The binder covered a surface of helices and loops toward the C-terminal end of a DUF2384 domain-containing protein from a Saprospiraceae bacterium. This surface included an aromatic patch, a short loop and the tail of the chain. All structures and binding effects described here were computed, and experiments would be needed to confirm them.

Target sequence: MVSNKQLIAAVEDQDVMRLVDIARKGLLYSTFEVLASYLAFTQNEWSHFLNTTVRTLQRYKKDKKPLPQPISERIIQIQMIYQLGLDVFDDQASFDQWLNMKSIALGGRKPKDLLDSSFGIEVVKDELNRIEYGLFA

Starting design, a helical minibinder of 84 residues: MLEEFIKEFEKEKDFKNSKEAHEFAKEFYDAVRELAKGSKDKKKKTRLYIILSDIYSALKNYDVEDQIELAREIIKRFAEIMRE

The two are predicted to dock like this:
Amino acid sequence: MVSNKQLIAAVEDQDVMRLVDIARKGLLYSTFEVLASYLAFTQNEWSHFLNTTVRTLQRYKKDKKPLPQPISERIIQIQMIYQLGLDVFDDQASFDQWLNMKSIALGGRKPKDLLDSSFGIEVVKDELNRIEYGLFA
Amino acid sequence: MLEEFIKEFEKEKDFKNSKEAHEFAKEFYDAVRELAKGSKDKKKKTRLYIILSDIYSALKNYDVEDQIELAREIIKRFAEIMRE
Repeated sequence: MVSNKQLIAAVEDQDVMRLVDIARKGLLYSTFEVLASYLAFTQNEWSHFLNTTVRTLQRYKKDKKPLPQPISERIIQIQMIYQLGLDVFDDQASFDQWLNMKSIALGGRKPKDLLDSSFGIEVVKDELNRIEYGLFA
Repeated sequence: MLEEFIKEFEKEKDFKNSKEAHEFAKEFYDAVRELAKGSKDKKKKTRLYIILSDIYSALKNYDVEDQIELAREIIKRFAEIMRE
């Protein structure tokens, strides 16, 4: 029902009420697959972000049923954070490098390691905003 | 000069209270951010952006000894980046 183009537009516009509706109906796996083709994450990394397994994701692909709301919400959250990262960094390679760099303050963890949690995603979002706008938020 | 800023920060390693450490870290954050945004070296720029995250995390730490210890390590990593 919701196309990838309509999903990306809702994310770019920060149309939160529409994103709530989209997540409740659930994304088709084909919509997720197109979205994921633009992002530099492996299927194993996606399974961790979505709190599921590669096998479960492959079952959703086969069944052609809408993805569950929690999975659909996390996909949208990841797209939103990635879009913000692309706005902050000069290019995708630089943002991908940043996501993969270990931080002393995170106990040696990478920003990418935080993307399996809504709290972790908020931390990454706040870091990106501070890079862009400074300590004044 | 940013090297002069590093020397000033190292002189402040014996902060007497959290407020002094906090204000110094804010100044360091702003200086590193300005340097990173002006850098033409994309790899150095991205590494400096990680330093910003580390500085901010130190700013949020309530334990003064931990805050100062983190700041020293962050400055060491910053100096290594700038020598490259």

The binder's helix 3 lay across the target's F89 and W98, its S103–A105 loop and its helix bearing E127 and I131. Binder helix 2 met the target's tail around L135, and helix 4 reached target I104. Each step mutated the baseline, meaning the best design so far, and was compared with it.

## Step 1: A25G and L52Y

Binder A25, in helix 2, had no lasting contact with the target, and L52, in helix 3, only grazed target I131. The double mutant was predicted to bind better and became the baseline.

G25 stayed clear of the target, while Y52 lay against target R130 and I131. Binder Y29 moved its hydrogen bond from the target's R130 backbone to that of L135, and both Y29 and Y56 gained contact with target F136. Binder K26 and Y29 lost side-chain contact with L135. The larger ring may have filled a gap, but this step could not separate the two mutations.

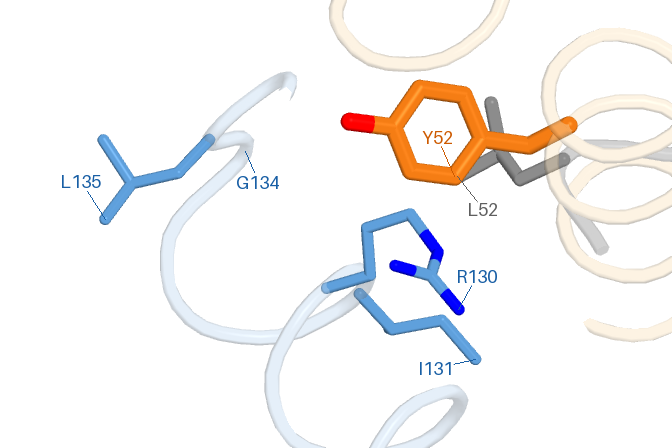
L52Y beside target R130, I131, G134 and L135, with the old side chain in gray, the new one in orange and target residues in blue. Throughout, dashed lines are the polar contacts of just the one model drawn; a bond that most other predictions lack is treated as absent in the text.

## Step 2: D54I

Binder D54, in helix 3, touched target I104 and hydrogen-bonded to the backbone of I104 and A105. Isoleucine here was predicted to bind far worse.

No reliable complex emerged. A carboxylate can accept hydrogen bonds from a loop's backbone amides, and a hydrocarbon side chain would probably leave those groups without a partner.

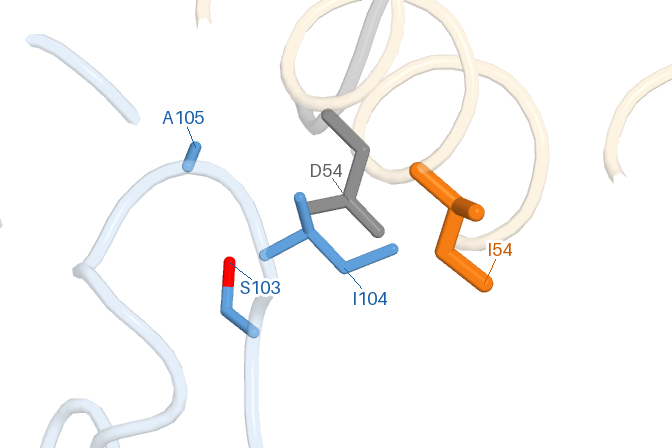
D54I beside target S103, I104 and A105.

## Step 3: D54V

The same loop-binding aspartate became valine, a smaller hydrophobic residue. This variant scored far below the baseline.

Its position on the target was also uncertain. Since neither size of hydrophobic side chain served, the lost hydrogen bonds seemed a likelier cause than crowding.

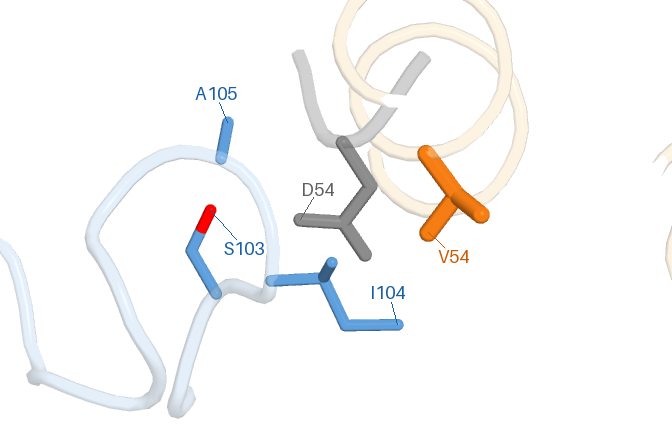
D54V beside target S103, I104 and A105.

## Step 4: K45E

Binder K45, early in helix 3, formed a salt bridge with target D90. Reversing its charge was predicted to destabilize the complex severely.

The variant had no dependable binding pose. Glutamate would replace an attraction with a repulsion, plausibly a costly one beside the target's acidic D90 and D91.

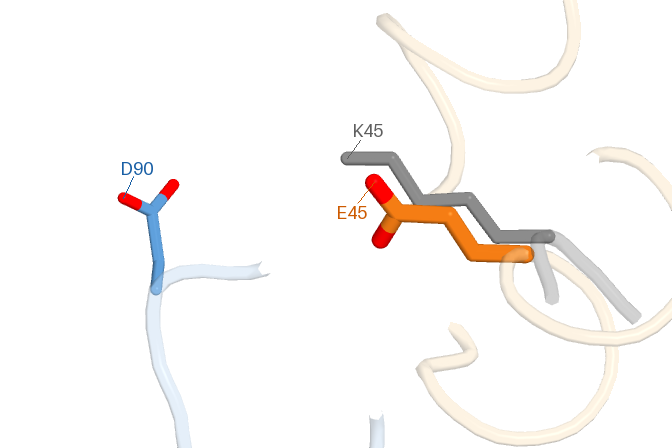
K45E beside target D90.

## Step 5: R33Q and K45M

Binder R33, in helix 2, hydrogen-bonded to the backbone of target I131 and E132 and rested against Y133 and G134. K45 paired with target D90. Changing both gave a much poorer predicted binder.

The complex could not be modelled with confidence. Each mutation removed a positive charge that had polar partners on the target, so either or both could have been responsible.

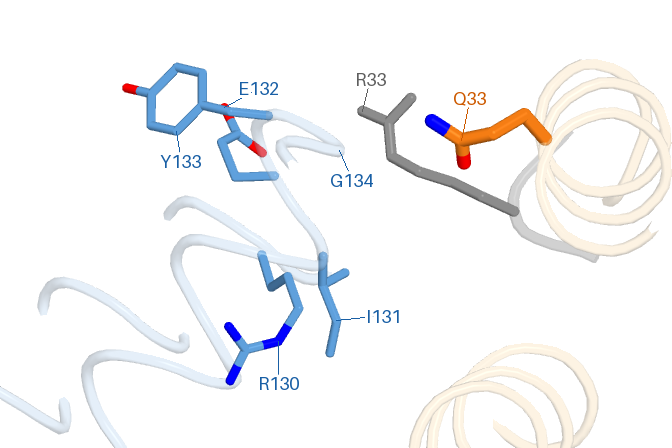
R33Q, with the variant overlaid on the earlier design's pose, beside target R130 through G134.

## Step 6: R47I and Y56R

In binder helix 3, R47 lay against target M101, while Y56 hydrogen-bonded to target R130 and touched R130 and F136. Together the mutations were predicted to be strongly deleterious.

No trustworthy pose was available to inspect. Isoleucine might not reach M101 as arginine had, and R56 brought a positive charge toward R130, but the pair alone could not show which mattered.

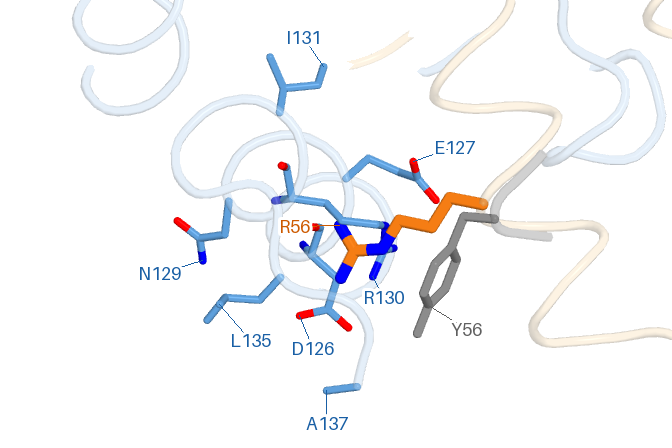
Y56R, with the variant overlaid on the earlier design's pose, near target E127, R130, L135 and A137.

## Step 7: Y56R

Binder Y56, the tyrosine against target R130 and F136, was now mutated alone. The variant scored above the baseline and replaced it.

R56 kept contact with both residues and added hydrogen bonds to the backbone of target F136 and A137, which apparently outweighed the like charge of R130 nearby. Binder Y52 gained a hydrogen bond to the R130 backbone, Y29 touched target L135 and L70 touched target I104, while K60 lost its bond to the A137 backbone. The loss in step 6 therefore pointed to R47I, alone or in combination with R56.

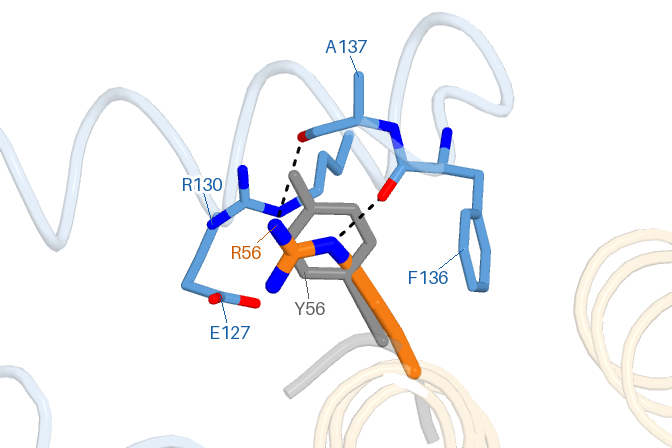
Y56R beside target E127, R130, F136 and A137.

## Step 8: Y29K

Binder Y29, in helix 2, nestled against target L135 and F136 and hydrogen-bonded to the L135 backbone. With lysine there, the design was predicted to bind much worse.

It did not settle into a credible pose. A flexible, charged chain was probably a poor substitute for a broad ring against these hydrophobic residues.

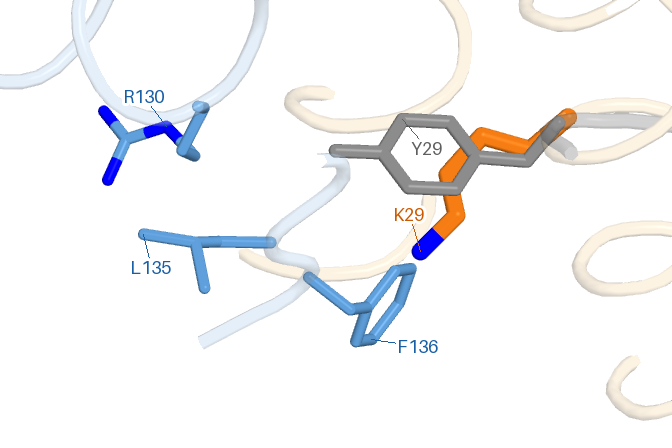
Y29K, with the variant overlaid on the earlier design's pose, beside target R130, L135 and F136.

## Step 9: L70S

Binder L70, in helix 4, touched target I104. Serine was predicted to be about neutral, and the baseline was kept.

S70 made no persistent contact with the target. The leucine's contact thus seemed to contribute little.

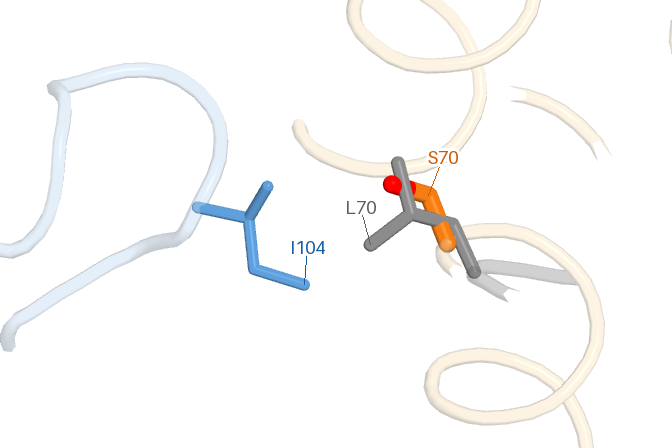
L70S beside target I104.

## Step 10: R33Q

Binder R33, which held the backbone of target I131 and E132 and touched Y133 and G134, became glutamine with K45 left intact. The variant scored far below the baseline.

Q33 had no stable target contact, and the binder shifted. Its K26 lost target F136 and its Y29 lost L135, while Y49 met target G134 and I50 met F89 and I131. The shorter, neutral side chain apparently could not anchor helix 2. This mutation could have sufficed to explain step 5.

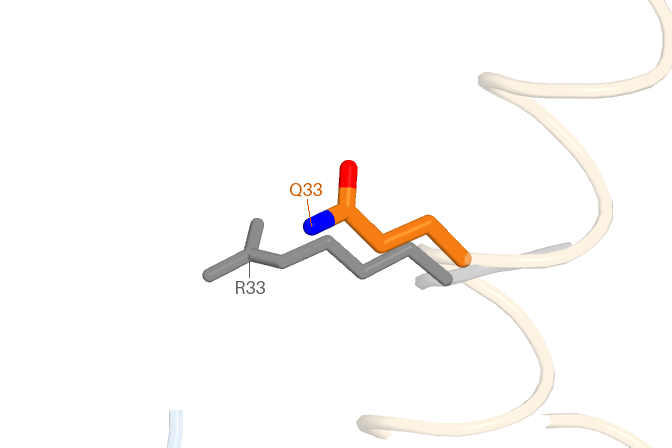
R33Q, with the old binder overlaid on the new pose and no target residue near enough to be drawn.

## Step 11: R33E and Y49F

Binder R33 bonded to the target's I131 and E132 backbone, and Y49, in helix 3, sat against target F89 and I131. Mutating both was predicted to destabilize the complex greatly.

No convincing pose resulted. Glutamate cannot donate hydrogen bonds to backbone carbonyls as arginine does, making R33E the likelier cause. The effect of removing Y49's hydroxyl remained unknown.

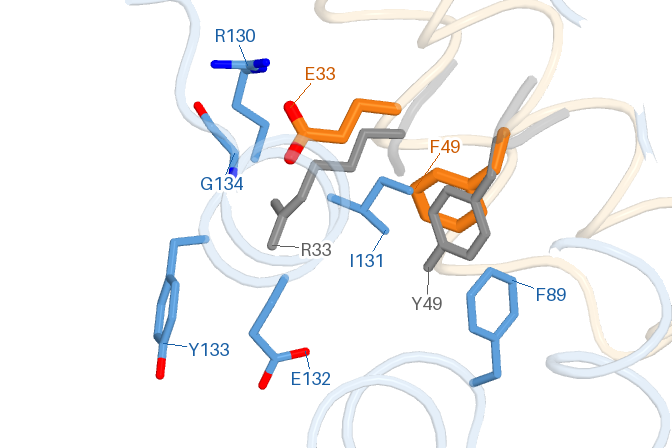
R33E and Y49F, with the variant overlaid on the earlier design's pose, beside target F89 and R130 through G134.

## Step 12: Y52F and S57N

In binder helix 3, Y52 touched target I131 and hydrogen-bonded to the R130 backbone, while S57 lay against target A105. The double mutant was a far poorer predicted binder.

Its placement was unresolved. Phenylalanine lacked the hydroxyl for the backbone bond, and asparagine may have been too large beside A105. The two effects could not be told apart.

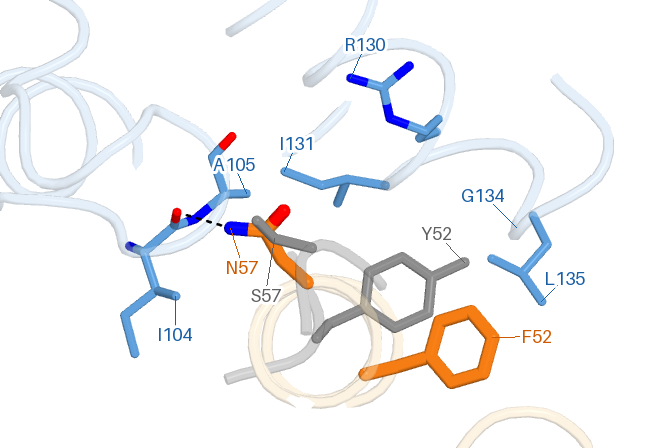
Y52F and S57N near target I104, A105, R130 and I131.

## Step 13: R33M

Methionine replaced binder R33, the arginine against target I131 through G134. The mutation was predicted to be highly deleterious.

No well-defined complex was obtained. Methionine offered a long chain but no hydrogen-bond donor. Together with the glutamine result, this suggested that the site needed both arginine's reach and its charged, hydrogen-bonding tip.

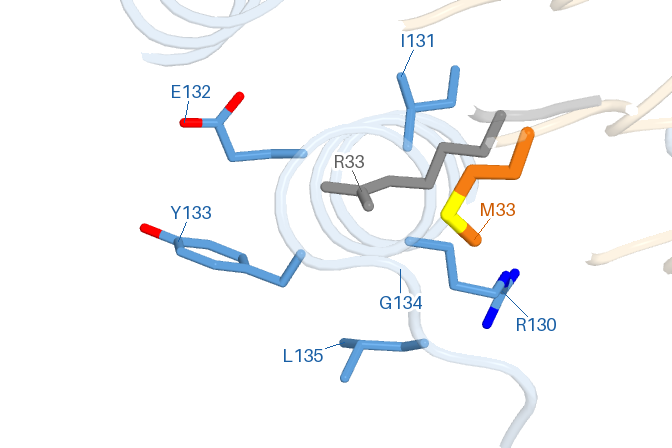
R33M, with the variant overlaid on the earlier design's pose, beside target R130 through L135.

## Step 14: L70W

Binder L70, the helix 4 contact with target I104, was enlarged to tryptophan. This design was predicted to bind worse.

W70 still touched I104, so the contacts did not explain the drop. Since serine had been tolerated, the position may simply have accommodated a small side chain more easily than a bulky one.

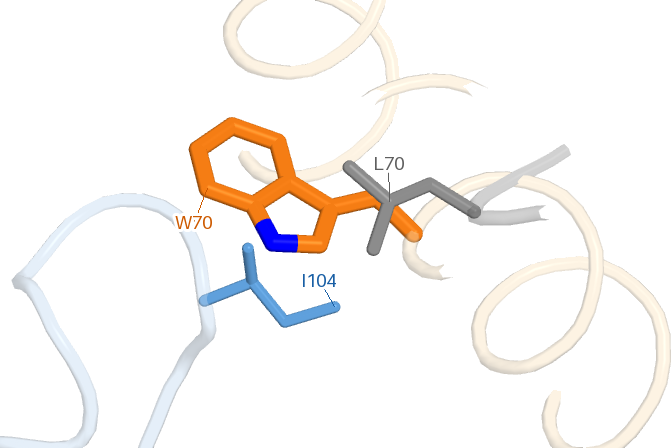
L70W beside target I104.

## Step 15: T46V

Binder T46, in helix 3, rested against target Q97 and W98. Valine was predicted to stabilize the complex and was carried forward in the new baseline.

V46 kept those contacts and also reached target F89 and S94. Valine has nearly threonine's shape, with a methyl in place of the hydroxyl, and that probably suited the aromatic patch formed by F89 and W98.

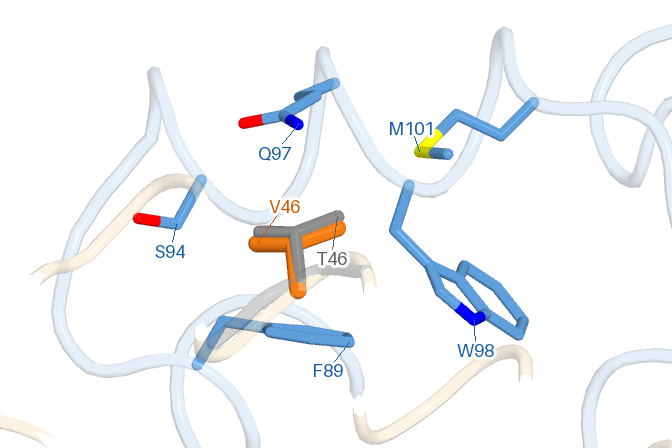
T46V beside target F89, S94, Q97, W98 and M101.

## Step 16: K42F and K60I

At opposite ends of binder helix 3, K42 formed a salt bridge with target D91 and K60 touched target F136. The variant with both lysines replaced scored far below the baseline.

F42 lay against target A93 and S94, and I60 kept the contact with F136. Losing the salt bridge was a plausible cause, although neither mutation was tested alone.

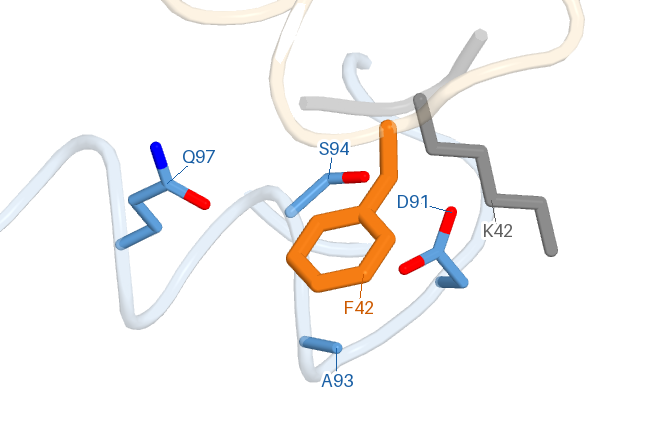
K42F beside target D91, A93, S94 and Q97.

## Step 17: Y52L

Binder Y52, which touched target I131 and bonded to the R130 backbone, reverted to the original leucine while G25 stayed. The reversion was predicted to bind far worse.

L52 held no regular contact with the target. Binder Y29 lost its bond to the target's L135 backbone and its contact with F136, and R56 lost its bond to the F136 backbone. A salt bridge gained between binder K37 and target E132 did not compensate. The tyrosine thus appeared to support the neighboring hold on the tail, and had probably contributed to the gain in step 1.

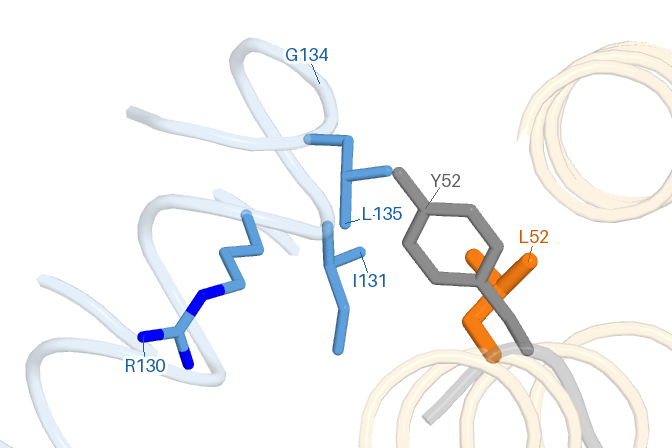
Y52L beside target R130, I131, G134 and L135.

## Step 18: S53F

Binder S53, in the middle of helix 3, hydrogen-bonded to target E127. Phenylalanine made the design a much poorer predicted binder.

F53 lay against target R130 and I131 in a shifted pose. Binder K26 and Y29 lost contacts with the tail, K42 and K45 met target L135, and K42 bonded to the target's D87 backbone. The ring probably could not fit where serine had, and it could not replace the hydrogen bond.

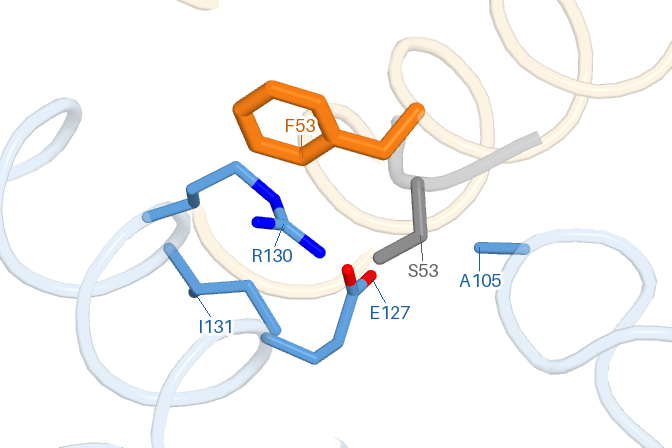
S53F beside target A105, E127, R130 and I131.

## Step 19: Y29K

Binder Y29 still touched target L135 and F136 and bonded to the L135 backbone when lysine was tried in the baseline containing V46. The mutation was predicted to be severely deleterious.

As in step 8, no reliable pose emerged. The gain at position 46 evidently could not make up for losing the ring against the tail.

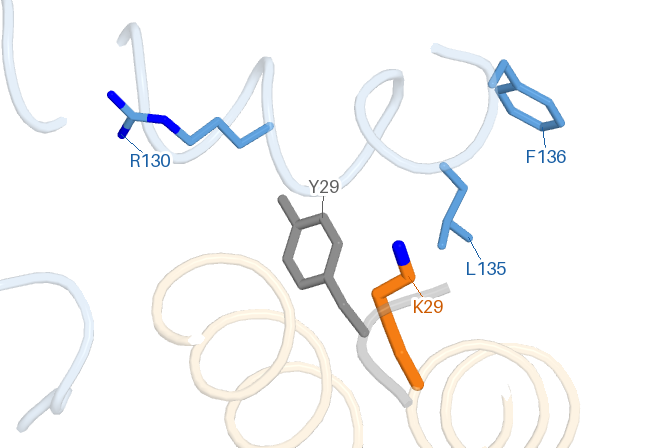
Y29K beside target R130, L135 and F136.

## The resulting design

The best design came from step 15 and carried A25G, T46V, L52Y and Y56R. It was predicted to bind far better than the starting design, with a confidently modelled interface.

Final sequence: MLEEFIKEFEKEKDFKNSKEAHEFGKEFYDAVRELAKGSKDKKKKVRLYIIYSDIRSALKNYDVEDQIELAREIIKRFAEIMRE

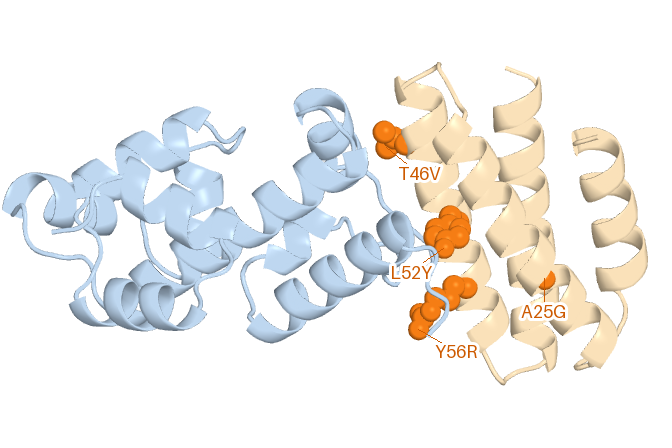
The whole final complex, with the target in pale blue, the binder in pale orange and the side chains that differ from the start as orange spheres.

## What the target wanted from a binder

The predictions favored side chains that hydrogen-bonded to the target's exposed backbone. These were binder D54 at I104 and A105, R33 at I131 and E132, Y52 at R130, Y29 at L135, and R56 at F136 and A137. The tyrosines also supplied rings to cover hydrophobic neighbors, and R56 was favored despite lying near target R130.

Against target F89 and W98, the predictions preferred hydrophobic valine to threonine at binder position 46. Opposite target E127, they preferred small, polar serine to phenylalanine at position 53. Lysine was preferable to glutamate at position 45, although its salt bridge to D90 was absent from the final model. Support for K42, R47 and S57 came only from paired mutations, and the value of G25 was never isolated.

The predictions argued against hydrophobic residues at binder position 54, neutral replacements for R33, lysine at 29, leucine at 52, negative charge facing target D90, and bulky rings at 53 or 70.